Client: My starting design is an 82-residue minibinder: MRELFRILEEDEGMSPEDARALIQMLYVIDEELASMGLTEEEFRRAAPERLVRAARHFGVPVDRGQAERIVSSYMRRVLEEQ

Its target is the Streptomyces UPF0102 protein SLNWT_1632: MTTHYSTPHAPGAARRASAANRWPTGTARRHLGSYGEDLAAQYLKESGMTILERNWRSGRTGEIDIIARDGDALVICEVKTRSAHGFQHPMAAVTPAKAQRLRQLTELWLHGNGGPPPGGVRIDLIGVCVGRNLAPVIEHAKGAA

In silico complex, binder last:
Amino acid sequence: MTTHYSTPHAPGAARRASAANRWPTGTARRHLGSYGEDLAAQYLKESGMTILERNWRSGRTGEIDIIARDGDALVICEVKTRSAHGFQHPMAAVTPAKAQRLRQLTELWLHGNGGPPPGGVRIDLIGVCVGRNLAPVIEHAKGAA
Amino acid sequence: MRELFRILEEDEGMSPEDARALIQMLYVIDEELASMGLTEEEFRRAAPERLVRAARHFGVPVDRGQAERIVSSYMRRVLEEQ
């Protein structure tokens, strides 16, 4: 933890720069994640897909960001949002552990929703890059897992 | 941030589209500034001008006083989420 002296030093201030006066570092990221999911859903709709679920959860197993239908196929979408001000990062692959969890969640969803569709199931990754002065950029990796 | 949407529409007179755009600008500005390790006071001082410039770029008219009010409302919401 680093203290900065942009203000006059107060006497007896072993007063640490407390965590209470630091601006929180995770809140915008959470909200940008939600915004990125909204953009991804709109992108999928404009691509001709139908959104079936957003943020679908099953108990302690986890959550699927978007479930969509692309013709006869069911599409499980993982959405990753990042700010344009970060370093240029390649879109992360869906890890084997995450892919397995998504498949488990998918089986649970299918059980309640009529079983596998004729076109099968695929897992897609959607990367959303947002910036304050730029239109969002979407990268869509079909079948990423 | 439902309350912030209401404030932007009702108190600041923004269309739903403009209010949504402005909230996204706030999130991006916040993420940019959060990476710098600012104090609450430093954020309060830095964010309004960034919002004025971003909003002008997108054609959403926001003056400095309005930006300060909006940033204050945003900050209160963020701190309440802690």

How does it sit?

Consultant: Its second helix lies against the target's L32, Y35 and R132, while its third and fourth helices gather around the target's W23. Nothing here is measured; every structure and effect on binding is a prediction.

Client: Are A21G and F58L tolerated together in the binder without loss of affinity?

Consultant: Yes, predicted affinity even improves. In helix 3, F58 only grazes the target's N133 and L134, whereas leucine nestles against both. G21, in helix 2, comes just within reach of that L134. Flexible leucine may fit this loop better than a rigid ring, though neither swap can take sole credit. Both enter the running best.

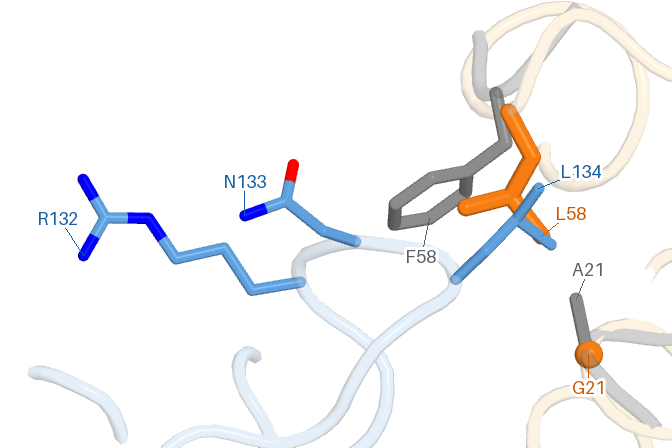
F58L and A21G by the target's R132, N133 and L134, with old side chains gray, new ones orange and target residues blue. Each close-up shows one of several predicted models, with close polar atoms joined by dashes; the text counts only contacts that most of the models share.

Client: How does E40N compare with the running best?

Consultant: Its predicted affinity falls far short. E40, in helix 3, makes a backbone hydrogen bond with the target's N21 and touches its W23. With the shorter, neutral asparagine, no reliable binding arrangement emerges, so the cause is unclear.

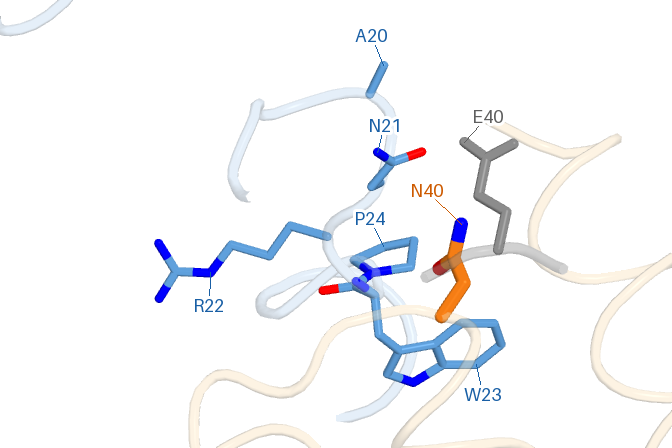
E40N beside target residues A20 to P24.

Client: Does Y74F strengthen the binder's hold?

Consultant: No, predicted binding weakens. This helix 4 tyrosine brushes the target's W23 and A28; without its hydroxyl, it brushes only W23. Binder E31 also loses its salt bridge to the target's R29, so the cost may be indirect.

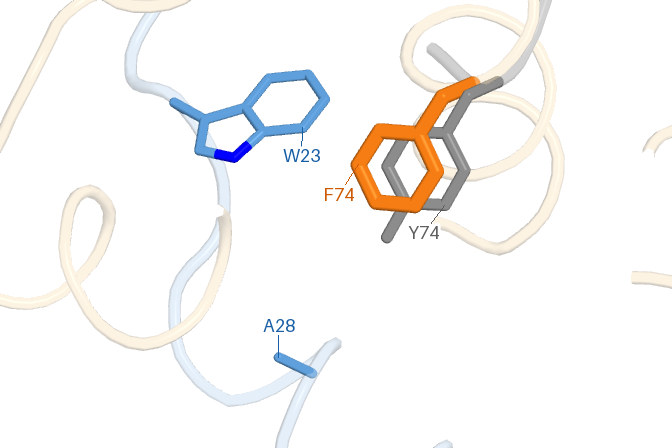
Y74F with the target's W23 and A28.

Client: If we make L58N and E81H, do we lose affinity?

Consultant: Yes, predicted affinity falls. N58 hydrogen-bonds to the backbone of the target's R132 and still meets its L134, but gives up its N133. In helix 4, histidine loses E81's hydrogen bond to the target's H31 and finds no lasting partner. Either loss could outweigh the new bond.

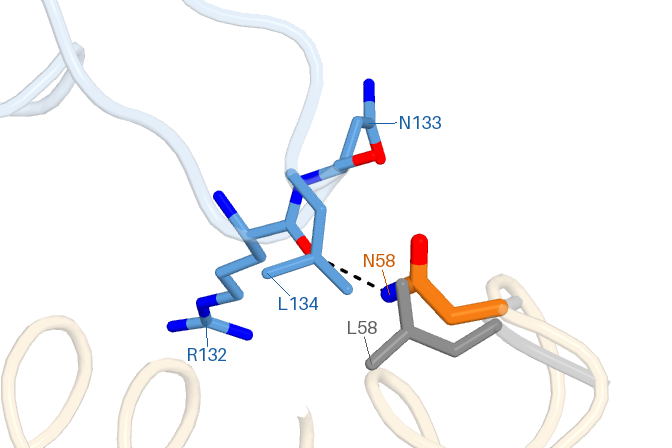
L58N near the target's R132, N133 and L134.

Client: True or false: Y27A would cost some binding.

Consultant: True, the predicted loss is large. From helix 2, the tyrosine covers the target's A28, H31 and L32. Alanine reaches only L32, presumably leaving much of that helical face bare.

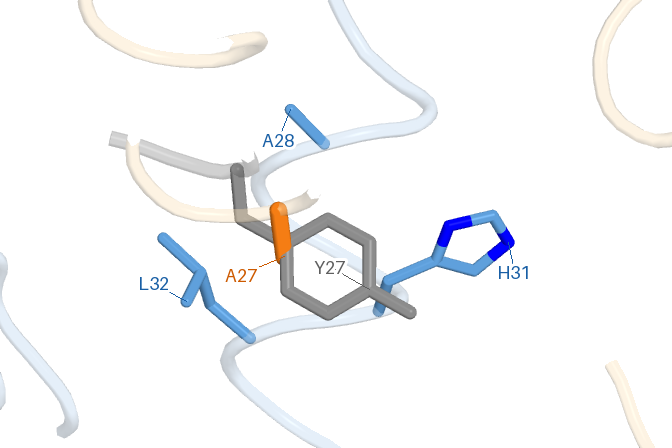
Y27A facing the target's A28, H31 and L32.

Client: Is V28N tolerated?

Consultant: No, computed affinity drops sharply. V28, in helix 2, rests against the target's S83, while the asparagine design has no dependable placement. Burying a polar amide in place of a hydrophobic valine may be costly.

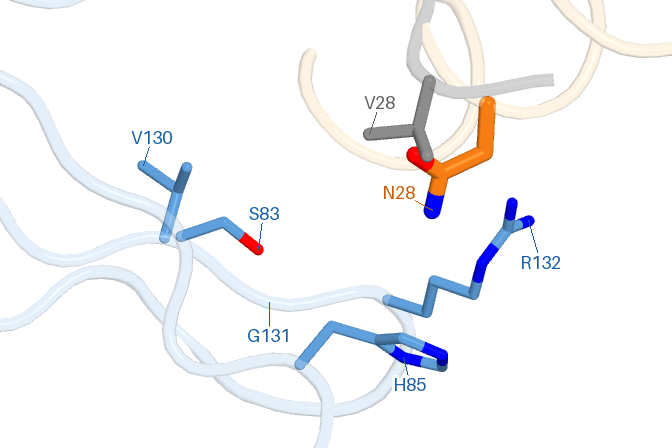
V28N among the target's S83, H85, V130, G131 and R132.

Client: How does D30A with E40N compare?

Consultant: It is predicted to fall short of the running best. In helix 2, alanine cannot make D30's hydrogen bond to the target's W23, although N40 bonds to the target's backbone at A20, N21 and W23. The loss is milder than with E40N alone, so that swap's effect seems to depend on context.

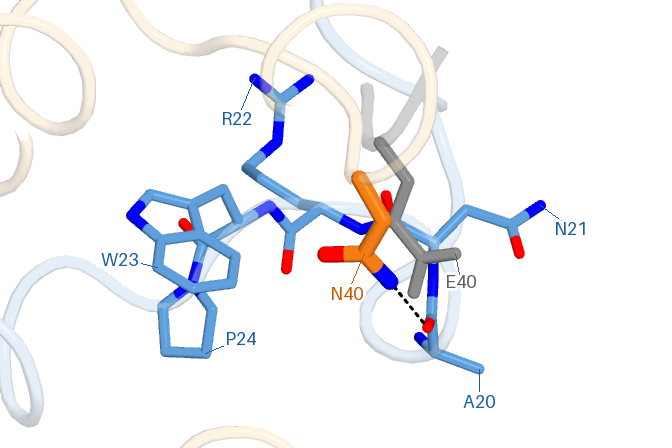
E40N alongside the target's A20, N21, R22, W23 and P24.

Client: Do R20V and V28Y strengthen binding?

Consultant: No, modelled binding is much weaker, with no trustworthy arrangement. R20, in helix 2, has no steady partner here, while V28 sits against the target's S83. Tyrosine may be too bulky there, but R20V could contribute too.

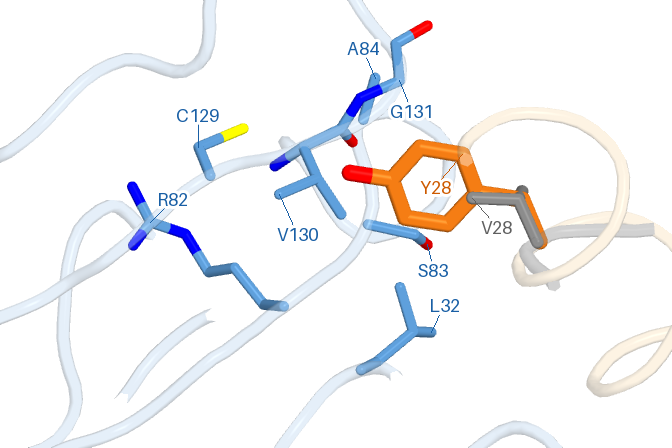
V28Y overlaid on the earlier pose, near the target's L32, S83, V130 and G131.

Client: If we make V60A, do we lose affinity?

Consultant: No, predicted affinity is about the same. This loop valine merely skims the target's L134, and alanine makes no steady contact, suggesting a peripheral position. The running best keeps valine.

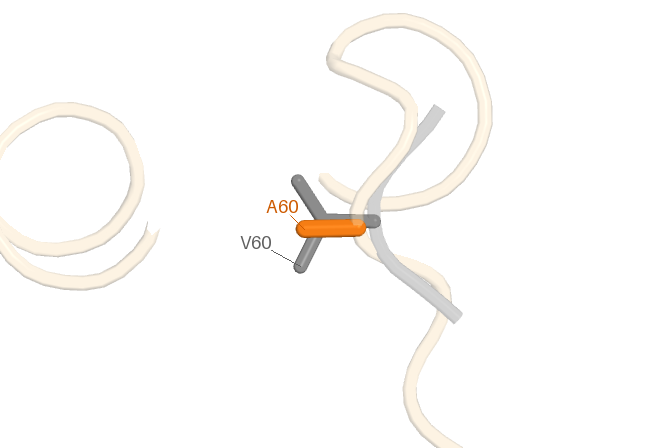
V60A, with no target residue close enough to be drawn.

Client: True or false: Q24N would cost some binding.

Consultant: False; it is predicted to gain binding. Both amides lie against the target's Y35 from helix 2. With the shorter one, binder R20 also reaches that ring, and binder E31 hydrogen-bonds to the backbone of the target's R29. The helix may seat more closely. Q24N joins the running best.

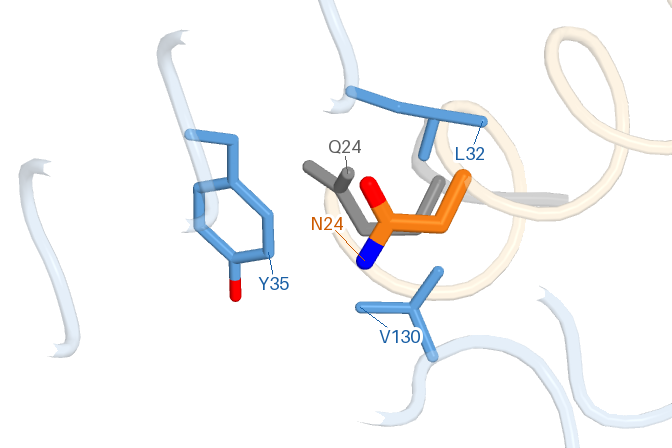
Q24N with the target's L32, Y35 and V130.

Client: Are E31Y and E81Q tolerated?

Consultant: No, much of the predicted affinity goes. Tyrosine at 31 touches the target's R29, L32 and S83, but forfeits glutamate's salt bridge and hydrogen bond with R29. Glutamine at 81 loses the bond to the target's H31. Removing either acid could be responsible.

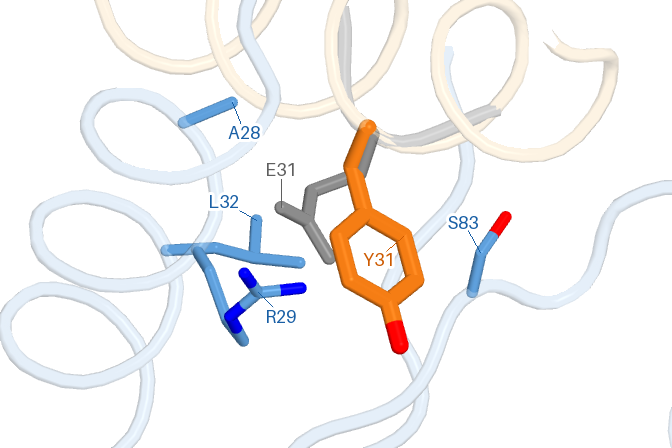
E31Y near the target's A28, R29, L32 and S83.

Client: How does E40N compare now that Q24N is in place?

Consultant: It falls far below the running best in predicted affinity. N40 retains the backbone bond with the target's N21 and adds one to its W23, but the binder shifts. Binder G37 and E32 lose hydrogen bonds to the target's R22 and H85, respectively, which may outweigh the local gain.

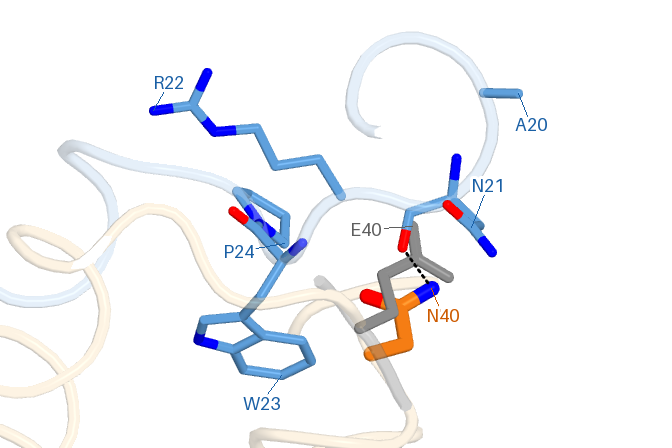
E40N against the target's loop from A20 to P24.

Client: Do Y27F and D30T strengthen the hold?

Consultant: No, predicted binding is far weaker. The binder shifts, and F27 trades the target's A28 for its Y35. Threonine loses D30's hydrogen bond to the target's W23 and makes only glancing contacts. The two effects cannot be separated here.

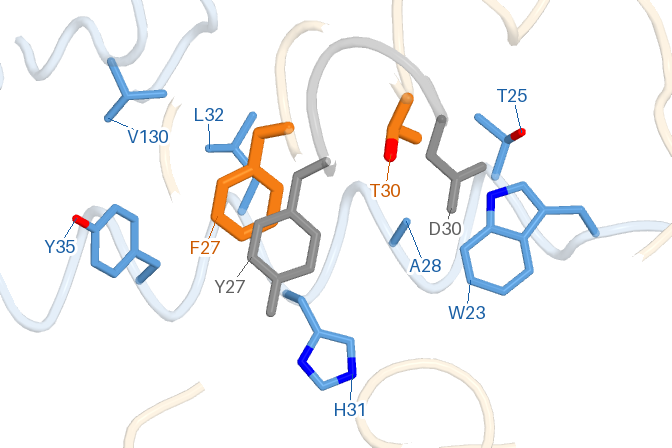
Y27F and D30T with target residues including W23, A28, H31, L32 and Y35.

Client: If we make Y27F alone, do we lose affinity?

Consultant: Yes, computed affinity falls steeply, so this swap could account for the previous loss. The ring still meets the target's A28, H31 and L32, although binder R20, V28 and E31 lose contacts. The hydroxyl seems to matter, but the ring's contacts don't show why.

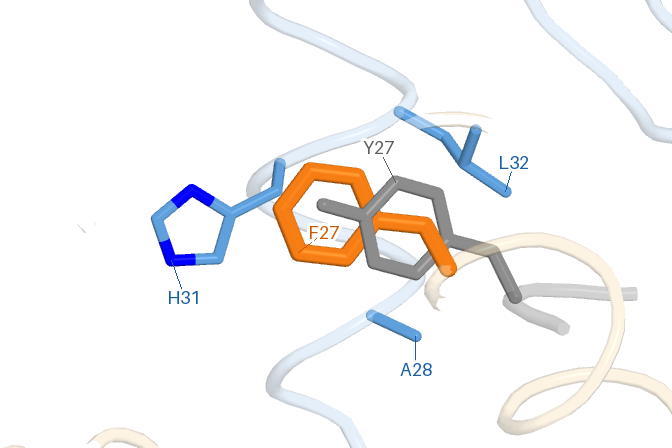
Y27F beside the target's A28, H31 and L32.

Client: True or false: M25S would cost some binding.

Consultant: True, predicted binding declines. Methionine stretches from helix 2 to the target's H85 and G131. Serine holds neither, probably because it is too short.

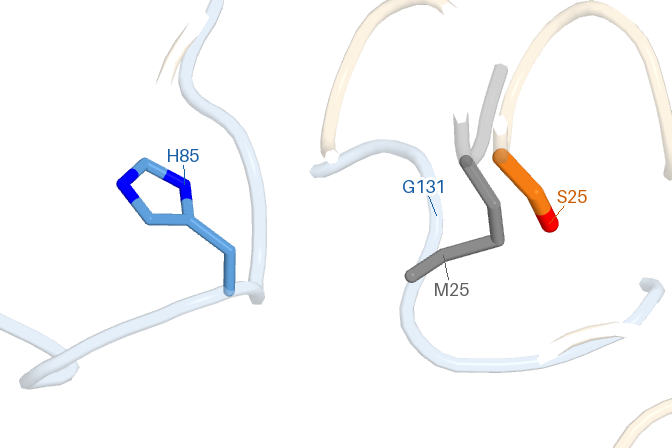
M25S with the target's H85 and G131.

Client: Is V78F tolerated?

Consultant: No, the expected loss of affinity is large, and the design finds no convincing position. V78, in helix 4, tucks against the target's W23 and T27, where a phenyl ring probably lacks room.

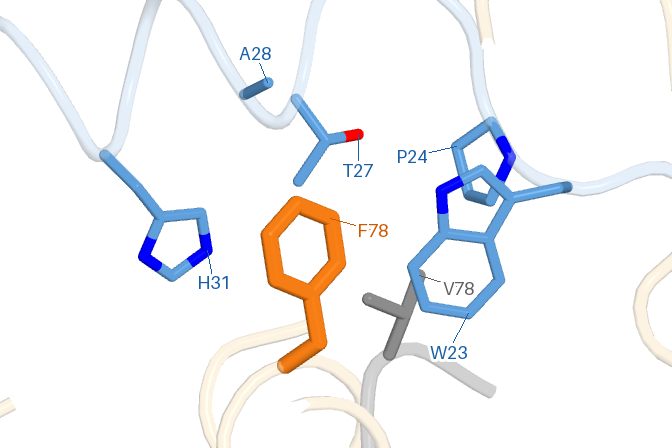
V78F near the target's W23, P24, T27, A28 and H31.

Client: How does M75L compare with the running best?

Consultant: Predicted affinity is far lower, and the placement becomes uncertain. M75, also in helix 4, leans on the target's W23. Leucine is hydrophobic too, but its branched shape may not follow the indole ring as flexible methionine can.

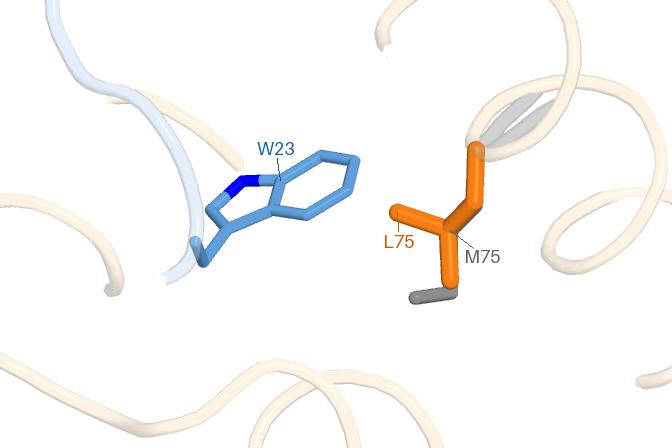
M75L overlaid on the earlier pose, beside the target's W23.

Client: Does D30S strengthen the hold?

Consultant: Yes, predicted binding is stronger. Serine gives up the target's A28 but preserves the hydrogen bond to its W23, which alanine and threonine lack in their paired designs. The binder shifts, bringing its M25 onto the target's Y35 and R132, and its V28 onto the target's L32. A small, neutral bonding partner may allow that fit. D30S joins the running best.

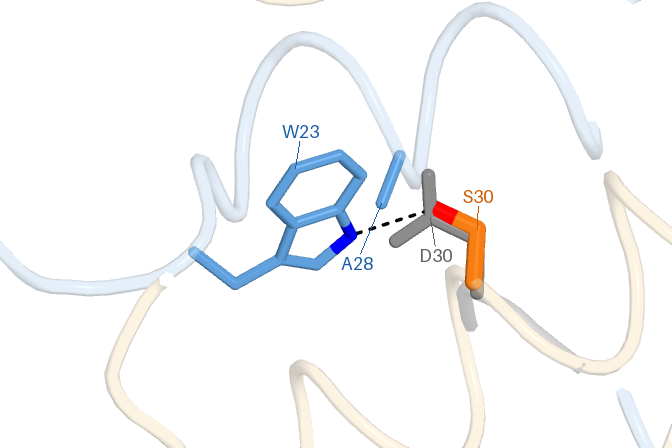
D30S with the target's W23 and A28.

Client: If we make L38V and E40D, do we lose affinity?

Consultant: No, predicted affinity is roughly kept. V38, in a loop, retains the backbone bond with the target's W23, and D40 the one with its N21. Such bonds need no particular side chain, though aspartate also preserves the charge that asparagine removes. Neither swap is carried forward.

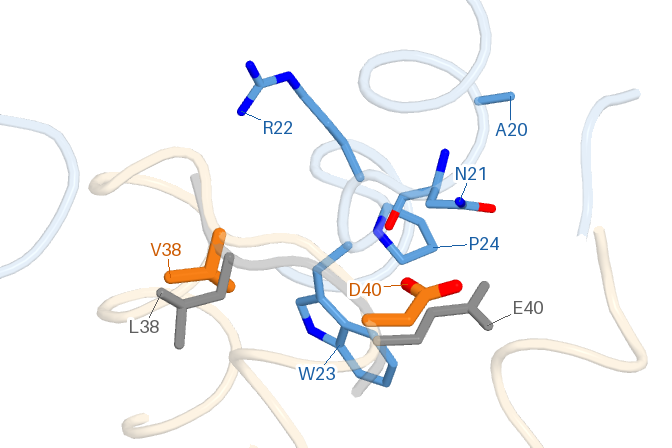
L38V and E40D along target residues A20 to P24.

Client: Which design is best overall?

Consultant: The one carrying A21G, Q24N, D30S and F58L. It has a confidently modelled interface and is predicted to bind far better than the start: MRELFRILEEDEGMSPEDARGLINMLYVISEELASMGLTEEEFRRAAPERLVRAARHLGVPVDRGQAERIVSSYMRRVLEEQ

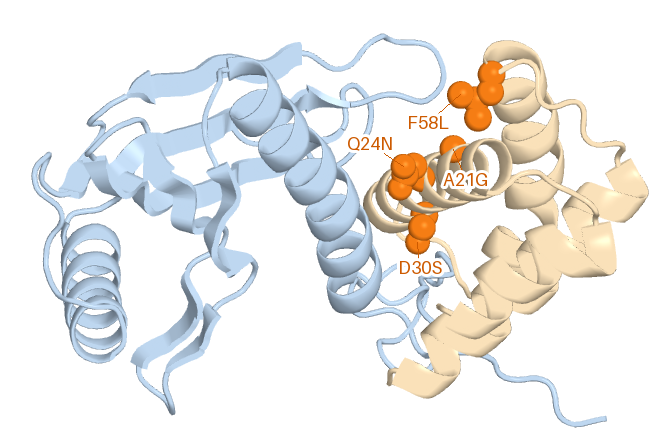
The final complex, target pale blue and binder pale orange, with side chains that differ from the start as orange spheres.

Client: What does this target want from a binder?

Consultant: Around the target's W23, the predictions favor a small hydrogen-bonding serine at binder position 30, flexible methionine at 75, compact valine at 78 and tyrosine at 74. The target's loop there takes backbone bonds from binder positions 38 and 40, preferably with an acid at 40.

From the target's H31 and Y35 across to its R132, they favor the binder's short amide N24, long M25, tyrosine at 27 and small hydrophobic V28. Leucine at 58 and glutamates at 31 and 81 look worth keeping, though that evidence comes from paired swaps.

They disfavor extra bulk at 78 and probably 28, a polar amide at 28, leucine at 75, serine at 25, asparagine at 40, and removing the hydroxyl from either Y27 or Y74.